The target is an N-6 DNA methylase from Limosilactobacillus.

Target sequence: MLSQDNELIALIAEGSAENAILTVLMEHDGLKYKKENIFQGEIIRCRNGKEFARRFLNKSINRKVKVYRILDSRNERFRLPLAYKSKVSEVINLYTRPEIEILHIINNDDYQRYKKQAHIKPSIYAKEHYKDLQNIKSYNENYEFWDRNYNRLIRSLKLYKKYSNNKEQCIADILSN

Starting minibinder sequence: SEIAELEALYDQYVAQARAIGRDLDAHEARFGGSDDRSRDYRRQIWFHFRQARRVQAQIDALS

Computed backbone of the complex, before any changes:
Amino acid sequence: MLSQDNELIALIAEGSAENAILTVLMEHDGLKYKKENIFQGEIIRCRNGKEFARRFLNKSINRKVKVYRILDSRNERFRLPLAYKSKVSEVINLYTRPEIEILHIINNDDYQRYKKQAHIKPSIYAKEHYKDLQNIKSYNENYEFWDRNYNRLIRSLKLYKKYSNNKEQCIADILSN
Amino acid sequence: SEIAELEALYDQYVAQARAIGRDLDAHEARFGGSDDRSRDYRRQIWFHFRQARRVQAQIDALS
């Protein structure tokens, strides 16, 4: 029997940058969920609900799984095969639009200027305007940068929530503070 | 000095993490990032950066 009162938390991030950022948050105890309740003990990279179920839900588990998906502008569905739906209590999308690299722009206090040029992708804008972003989408560069600048990561995530005039949940909604 | 030794150790952890990061980038370019090897590379990277962070805390405590 699966208990919903003590859920496992699955954090799914398709992109390397998102995976790194969430891993930094987990390593710094910055998420409102304890590490012991993180499903698989890590941030999961998978493409869709079928892959997630095949790789992780085909095993015996004694706790329901609550799923958070870390997404950019895409509106991709997360479909679970019927056989596995009872193992998942909820699927919640956390958006960072248009790209996670908007956090670099926010970190540089440059959001209002960027908004005047919003046809340019945040990753392109950031590479043109800020130093030392050679491989801005890589796991390693994102992990190193945000691990070293952890307080700025938290600040930038909270500012994103403020600047996003939306009804969508975002990464700031799962921060511990 | 003790601080200089810790700084060298910090640099060694960071260099190792960066080397593994280049291996991960090459692997992801060829095979994607959802496979077990990619996951293992990521675990190794975060291990080395975690050790670097612990060394930095020791340096800060001595400064």

Structures and outcomes alike are computed rather than measured, so every statement about binding is a prediction from a modelled interface.

The first design carries E28R, in helix 1 of the binder. E28 forms a hydrogen bond with target S16 and a salt bridge with target R45. Predicted affinity falls, and the starting design remains the incumbent, the best design so far. The variant cannot be placed reliably on the target, but a likely cause is that arginine turns an attraction to target R45 into a repulsion.

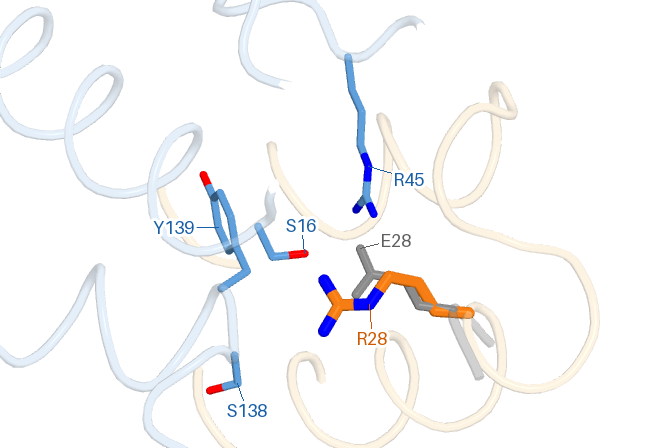
E28R is laid onto the earlier design's pose near target S16, R45, S138 and Y139, with the old side chain gray, the new one orange and target residues blue. In every panel, a dashed line is a polar contact in that particular model; the text counts only contacts that most of the models share.

R42F changes a helix 2 arginine that rests against target Y139, close to the like charge of target R45. This design ranks far lower than the incumbent and has no dependable bound structure. Removing an apparent repulsion is evidently not enough, perhaps because a rigid ring cannot fit where the flexible arginine does.

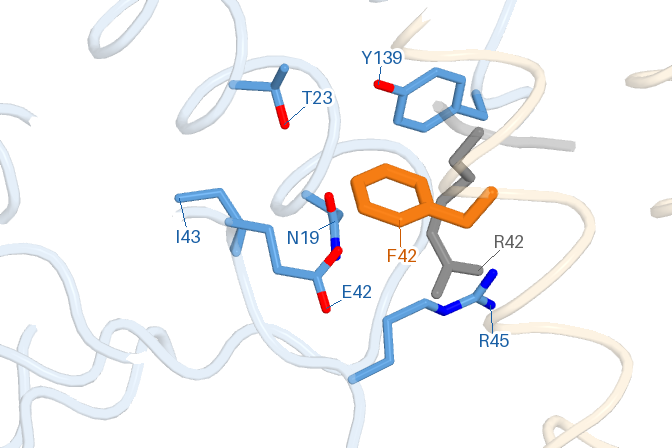
R42F is shown with nearby target residues, including E42, R45 and Y139.

Also in helix 2, R39Y replaces an arginine that lies against target E42 and forms a salt bridge with it. Predicted binding is much weaker. The modelled complex is too uncertain to read contacts from, although the loss of the charge pair is a plausible contributor.

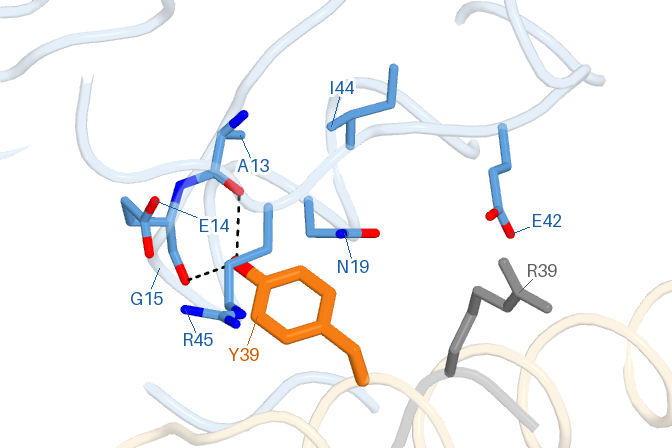
R39Y is shown among target residues that include E14, N19, E42 and R45.

E28Y puts an aromatic ring in place of the glutamate that links target S16 and R45. Predicted affinity falls sharply, and no clear binding arrangement emerges. Since both arginine and tyrosine do worse here, the position probably depends on the negative charge and modest size of glutamate.

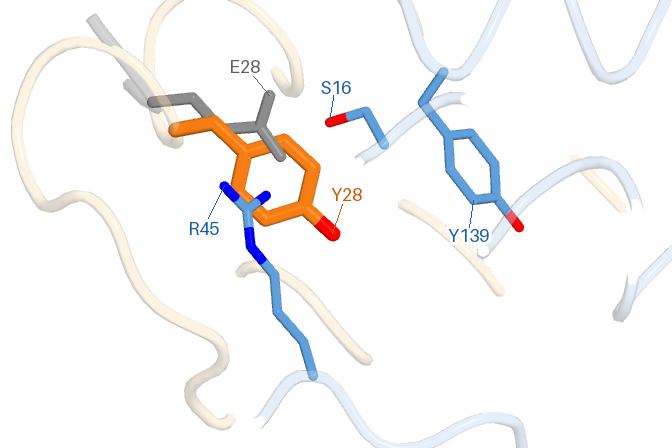
E28Y is shown beside target S16, R45 and Y139.

The next design combines E7Q in helix 1 with S38A in helix 2. Neither original residue keeps a consistent contact with the target. Predicted binding is improved, and both substitutions pass into the new incumbent. The new residues also lack lasting contacts, so the contacts do not explain the gain. Alanine may stabilize the helix, but neither substitution can be credited separately.

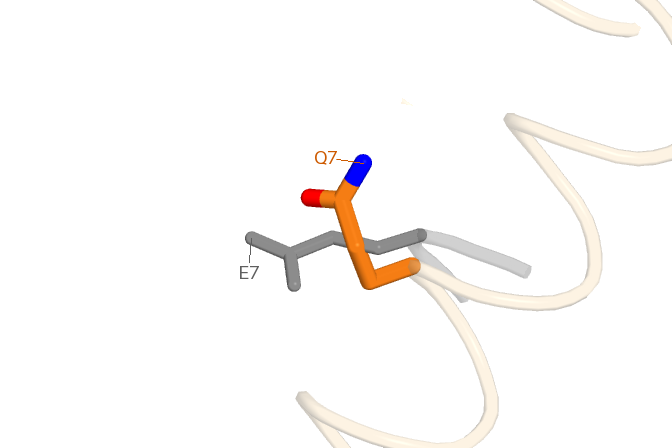
E7Q is shown with no target residue close enough to be drawn.

R18E reverses a charge in helix 1, where R18 forms a salt bridge with target E144 and sits near target R148. The modelled interaction gets much weaker. The new glutamate faces the like charge of target E144, and binder I45 loses its packing against target N140. Pairing with the target's E144 seems to matter more than avoiding its R148.

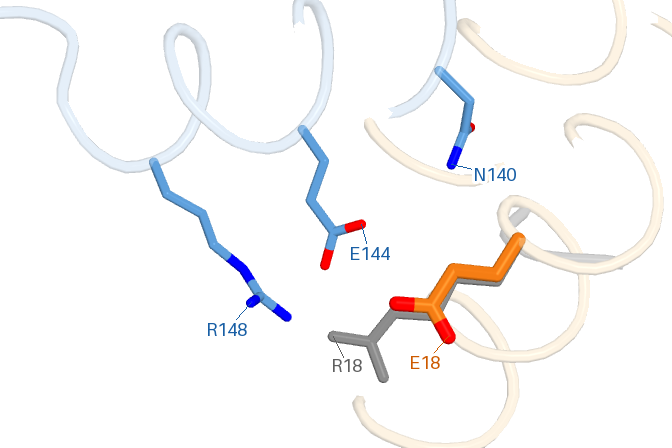
R18E is shown with target N140, E144 and R148.

In the loop between the binder's helices, S34D replaces a serine that only grazes target R45 and R55 in the incumbent. The design ranks lower. The aspartate lies against target R45 but also approaches the negative target E51, while binder R39 now sits near the positive target R55. These like-charge pairings probably outweigh the added packing.

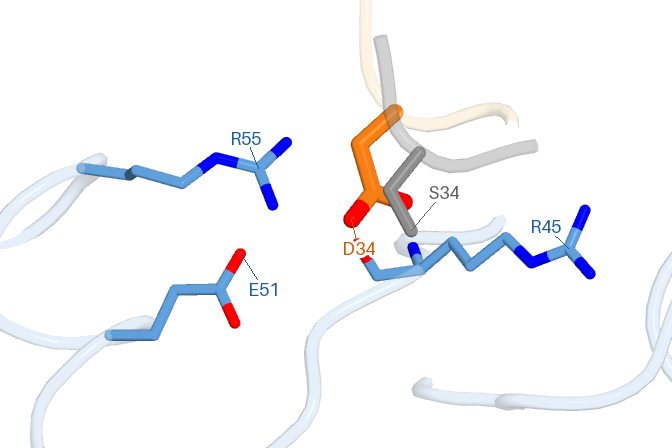
S34D is shown with target R45, E51 and R55.

R39M exchanges the arginine paired with target E42 for a long, uncharged side chain. Predicted binding is reduced. Methionine still touches target E42 but cannot form the salt bridge. Together with the larger loss for tyrosine, this suggests that both positive charge and a slender, flexible shape count at this position.

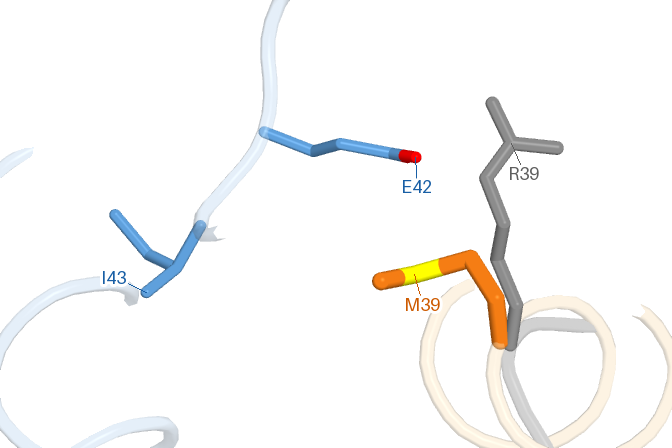
R39M is shown next to target E42 and I43.

S34T and R53A are made together. The loop serine has only marginal contact with target R45 and R55, whereas R53, in helix 2, forms salt bridges with target E27 and D147 and packs against target H28 and D147. Predicted binding is essentially unchanged, and the incumbent stays. T34 rests on target R45, and A53 makes no sustained contact. Binder W46 gains packing and a hydrogen bond with target E27 while losing its contact with target T23. Gains may offset losses, so the result does not establish that R53 is dispensable.

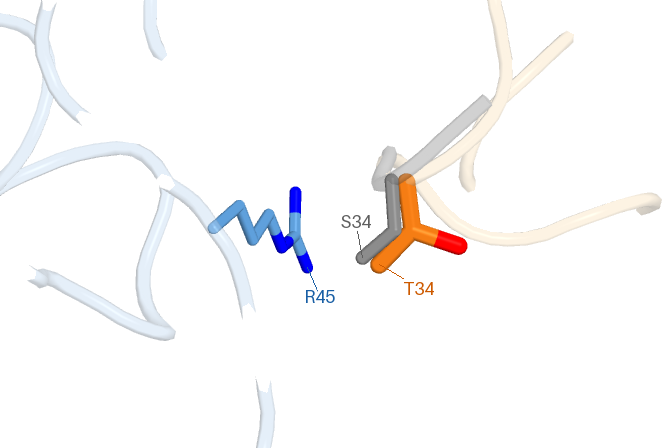
S34T is shown beside target R45.

R42E reverses the charge of the arginine that touches target Y139 and neighbors target R45. Predicted affinity falls steeply. Yet the glutamate forms a salt bridge with target R45, a hydrogen bond with target S16, and packing contacts with target N19, R45 and Y139. New hydrogen bonds involving backbone atoms also join binder A17, G33 and R39 to target N140, R45 and I43, respectively. Against this, binder R50 loses its salt bridge with target E27. The contacts do not readily explain so large a loss, but with R42F they suggest that arginine suits this site in a way that local charge matching misses.

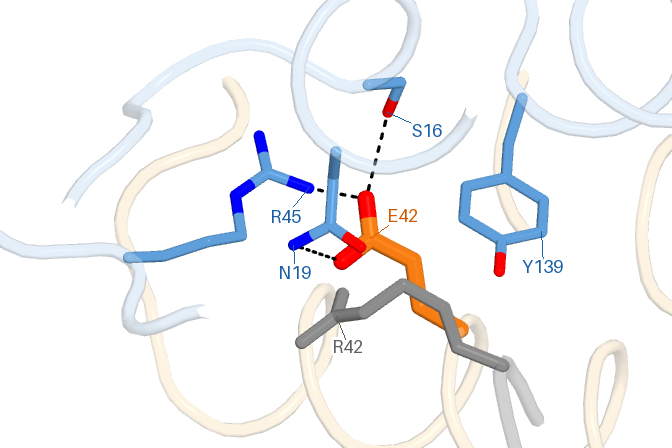
R42E is shown with target S16, N19, R45 and Y139.

A17L enlarges a helix 1 alanine that just brushes target N140. The design ranks far below the incumbent, and its placement on the target is uncertain. The light contact made by alanine may mark a narrow gap with no room for leucine.

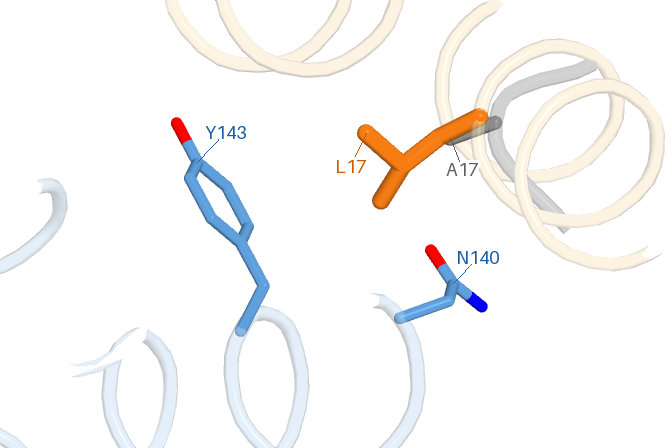
A17L is shown near target N140 and Y143.

A17H puts a polar ring at the same position, where alanine skims target N140. Predicted binding is greatly reduced, again without a reliable complex. A hydrophobic and a polar replacement fare alike, which points to size as the likely problem.

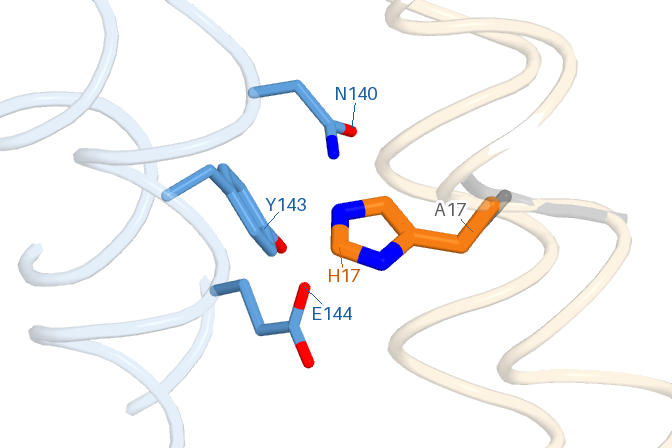
A17H is laid onto the earlier design's pose near target N140, Y143 and E144.

R18W and R53Y together replace two arginines with aromatic residues. R18 pairs with target E144, and R53 with target E27 and D147. The modelled interaction gets far weaker, and the binder has no well-defined position. Lost charge pairs or added bulk could be responsible, and the effect cannot be divided between the two substitutions.

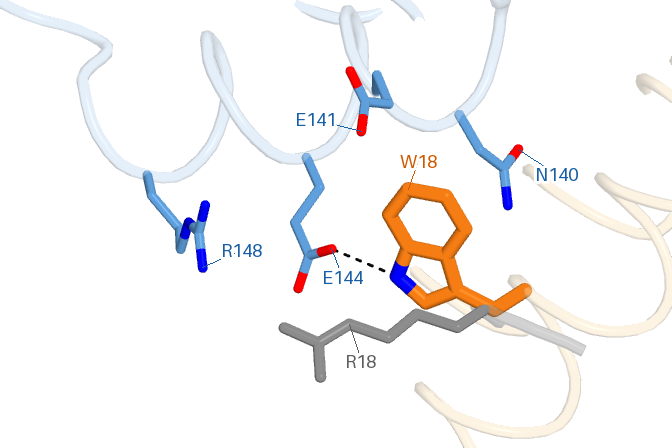
R18W is shown with target N140, E141, E144 and R148.

D36E and Q58A alter two helix 2 residues that have no regular contact with the target. The design ranks about level with the incumbent and is not carried forward. Neither replacement engages the target, which is consistent with these positions contributing little to the interface.

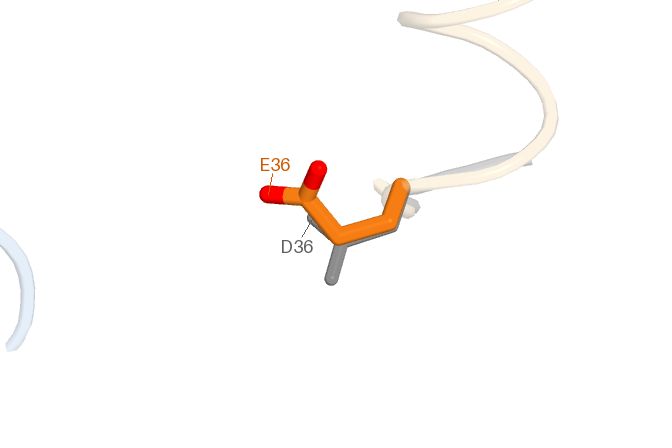
D36E is shown with no target residue near enough to appear.

G21Q adds a side chain in helix 1, where glycine comes just within reach of target N140. Predicted affinity falls a long way. The binder adopts a different pose, with Q21 against target Q40. Glycine probably permits a close approach of the helix that glutamine obstructs.

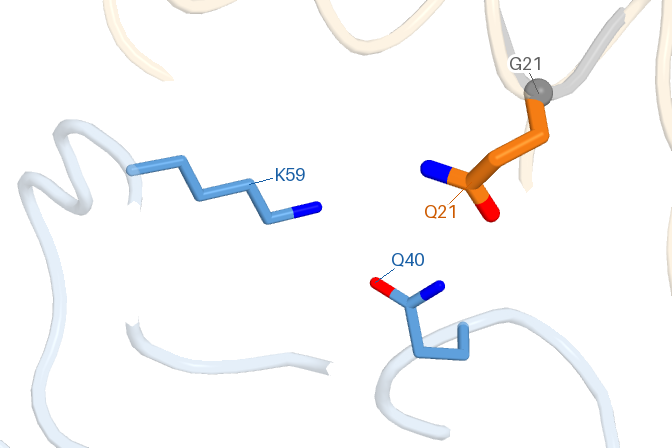
G21Q is shown near target Q40 and K59, with the old binder laid onto the new pose.

W46V shrinks a residue in the middle of helix 2. In the incumbent, W46 packs against target T23, E42 and Y143 and forms a hydrogen bond with target Y139. Predicted binding is much stronger, and this design becomes the incumbent. V46 sits against target E27 and Y143. Tryptophan may have been too bulky for the site despite its contacts, whereas a compact hydrophobic group could let the helix seat more comfortably.

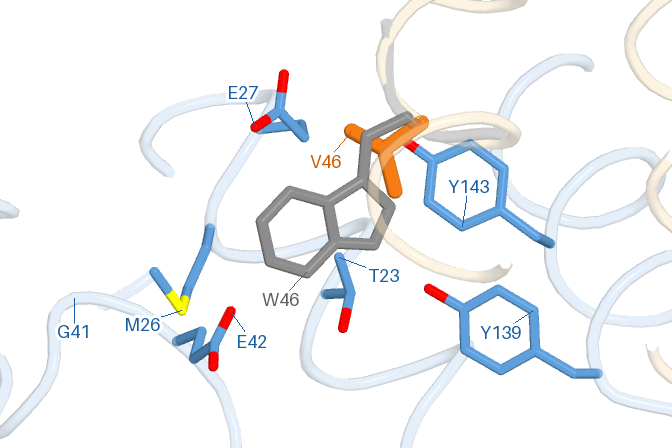
W46V is shown among target residues that include T23, E27, E42, Y139 and Y143.

About one helical turn along, F49H replaces a phenylalanine that lies on target Y143 and E144. Predicted affinity rises, and the substitution joins the incumbent. Histidine keeps both packing contacts and adds a hydrogen bond to target N140, while binder S34 gains one to the backbone of target R45. A ring that can also form hydrogen bonds appears to suit this partly polar surface.

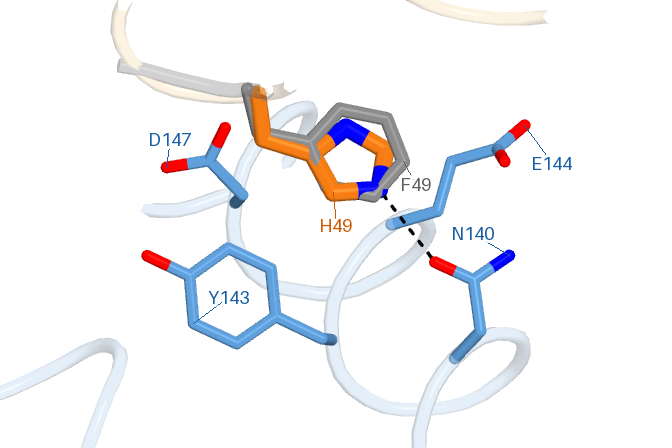
F49H is shown with target N140, Y143, E144 and D147.

I45W enlarges a helix 2 isoleucine that nestles against target Y139 and N140. This design ranks far lower and yields no trustworthy bound structure. The likely reason is that tryptophan crowds a space that isoleucine already fills.

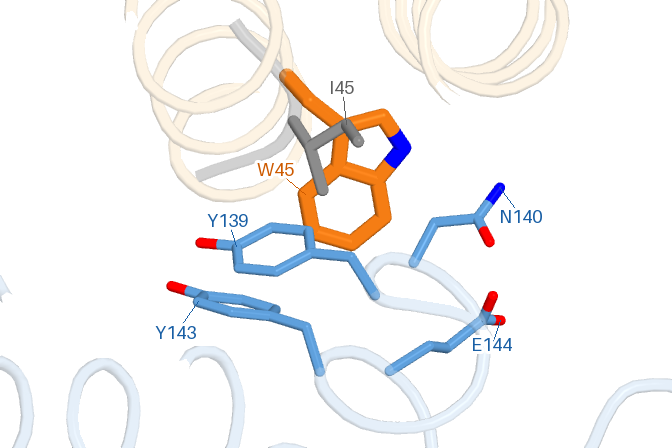
I45W is shown with target Y139, N140, Y143 and E144.

R50K swaps one positive side chain for another in helix 2, where R50 forms a salt bridge with target E27 and lies near target K35. Predicted binding is about the same, so the incumbent keeps arginine. Lysine has the same salt bridge and the same like-charged neighbor, suggesting that either positive residue can serve here.

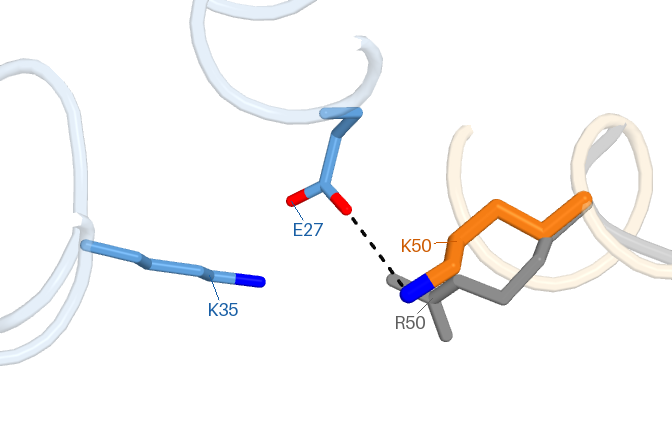
R50K is shown with target E27 and K35.

The best design overall carries E7Q, S38A, W46V and F49H. It ranks far higher than the starting design, and its interface is predicted with confidence.

Final minibinder sequence: SEIAELQALYDQYVAQARAIGRDLDAHEARFGGSDDRARDYRRQIVFHHRQARRVQAQIDALS

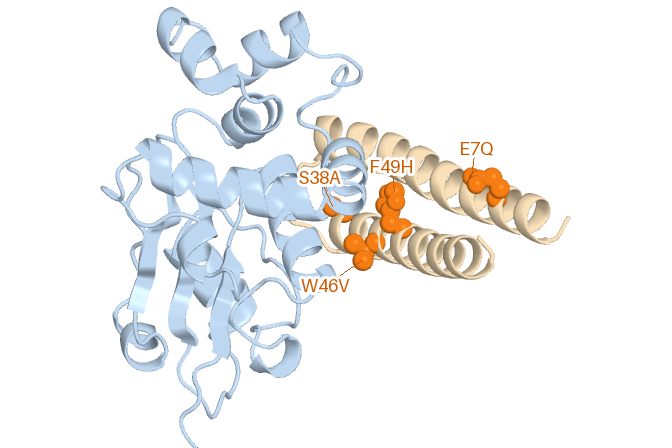
The whole final complex is shown with the target pale blue, the binder pale orange and the side chains that differ from the start as orange spheres.

Against this target, the predictions favor a binder that covers the target's Y139, N140 and Y143 with side chains of moderate size. Binder L24, I45 and V46 provide hydrophobic packing, with valine strongly preferred to tryptophan at position 46. H49 supplies a ring that both packs and forms a hydrogen bond. Binder positions 17 and 21, close to target N140, fare best as the small alanine and glycine.

Around this center, the predictions favor charge pairs: binder R18 with target E144, binder E28 with target R45, and binder R39 with target E42. Binder position 50 can meet target E27 with either arginine or lysine, and position 42 prefers arginine to phenylalanine or glutamate despite the nearby target R45. In the final model, binder R43 and R53 also form salt bridges with target E42 and D147, and binder Y10 and D25 form hydrogen bonds with target R148 and N135, although no design isolates their contributions. Binder S34 ties the loop to target R45 and R55 through hydrogen bonds, and a small, neutral, polar residue appears to suit it.

The predictions disfavor large side chains at binder positions 17, 21, 45 and 46, removal or reversal of the charges at 18, 28, 39 and 42, and a negative charge at 34. They appear to reward the fit of the whole interface more than the contacts of any single side chain.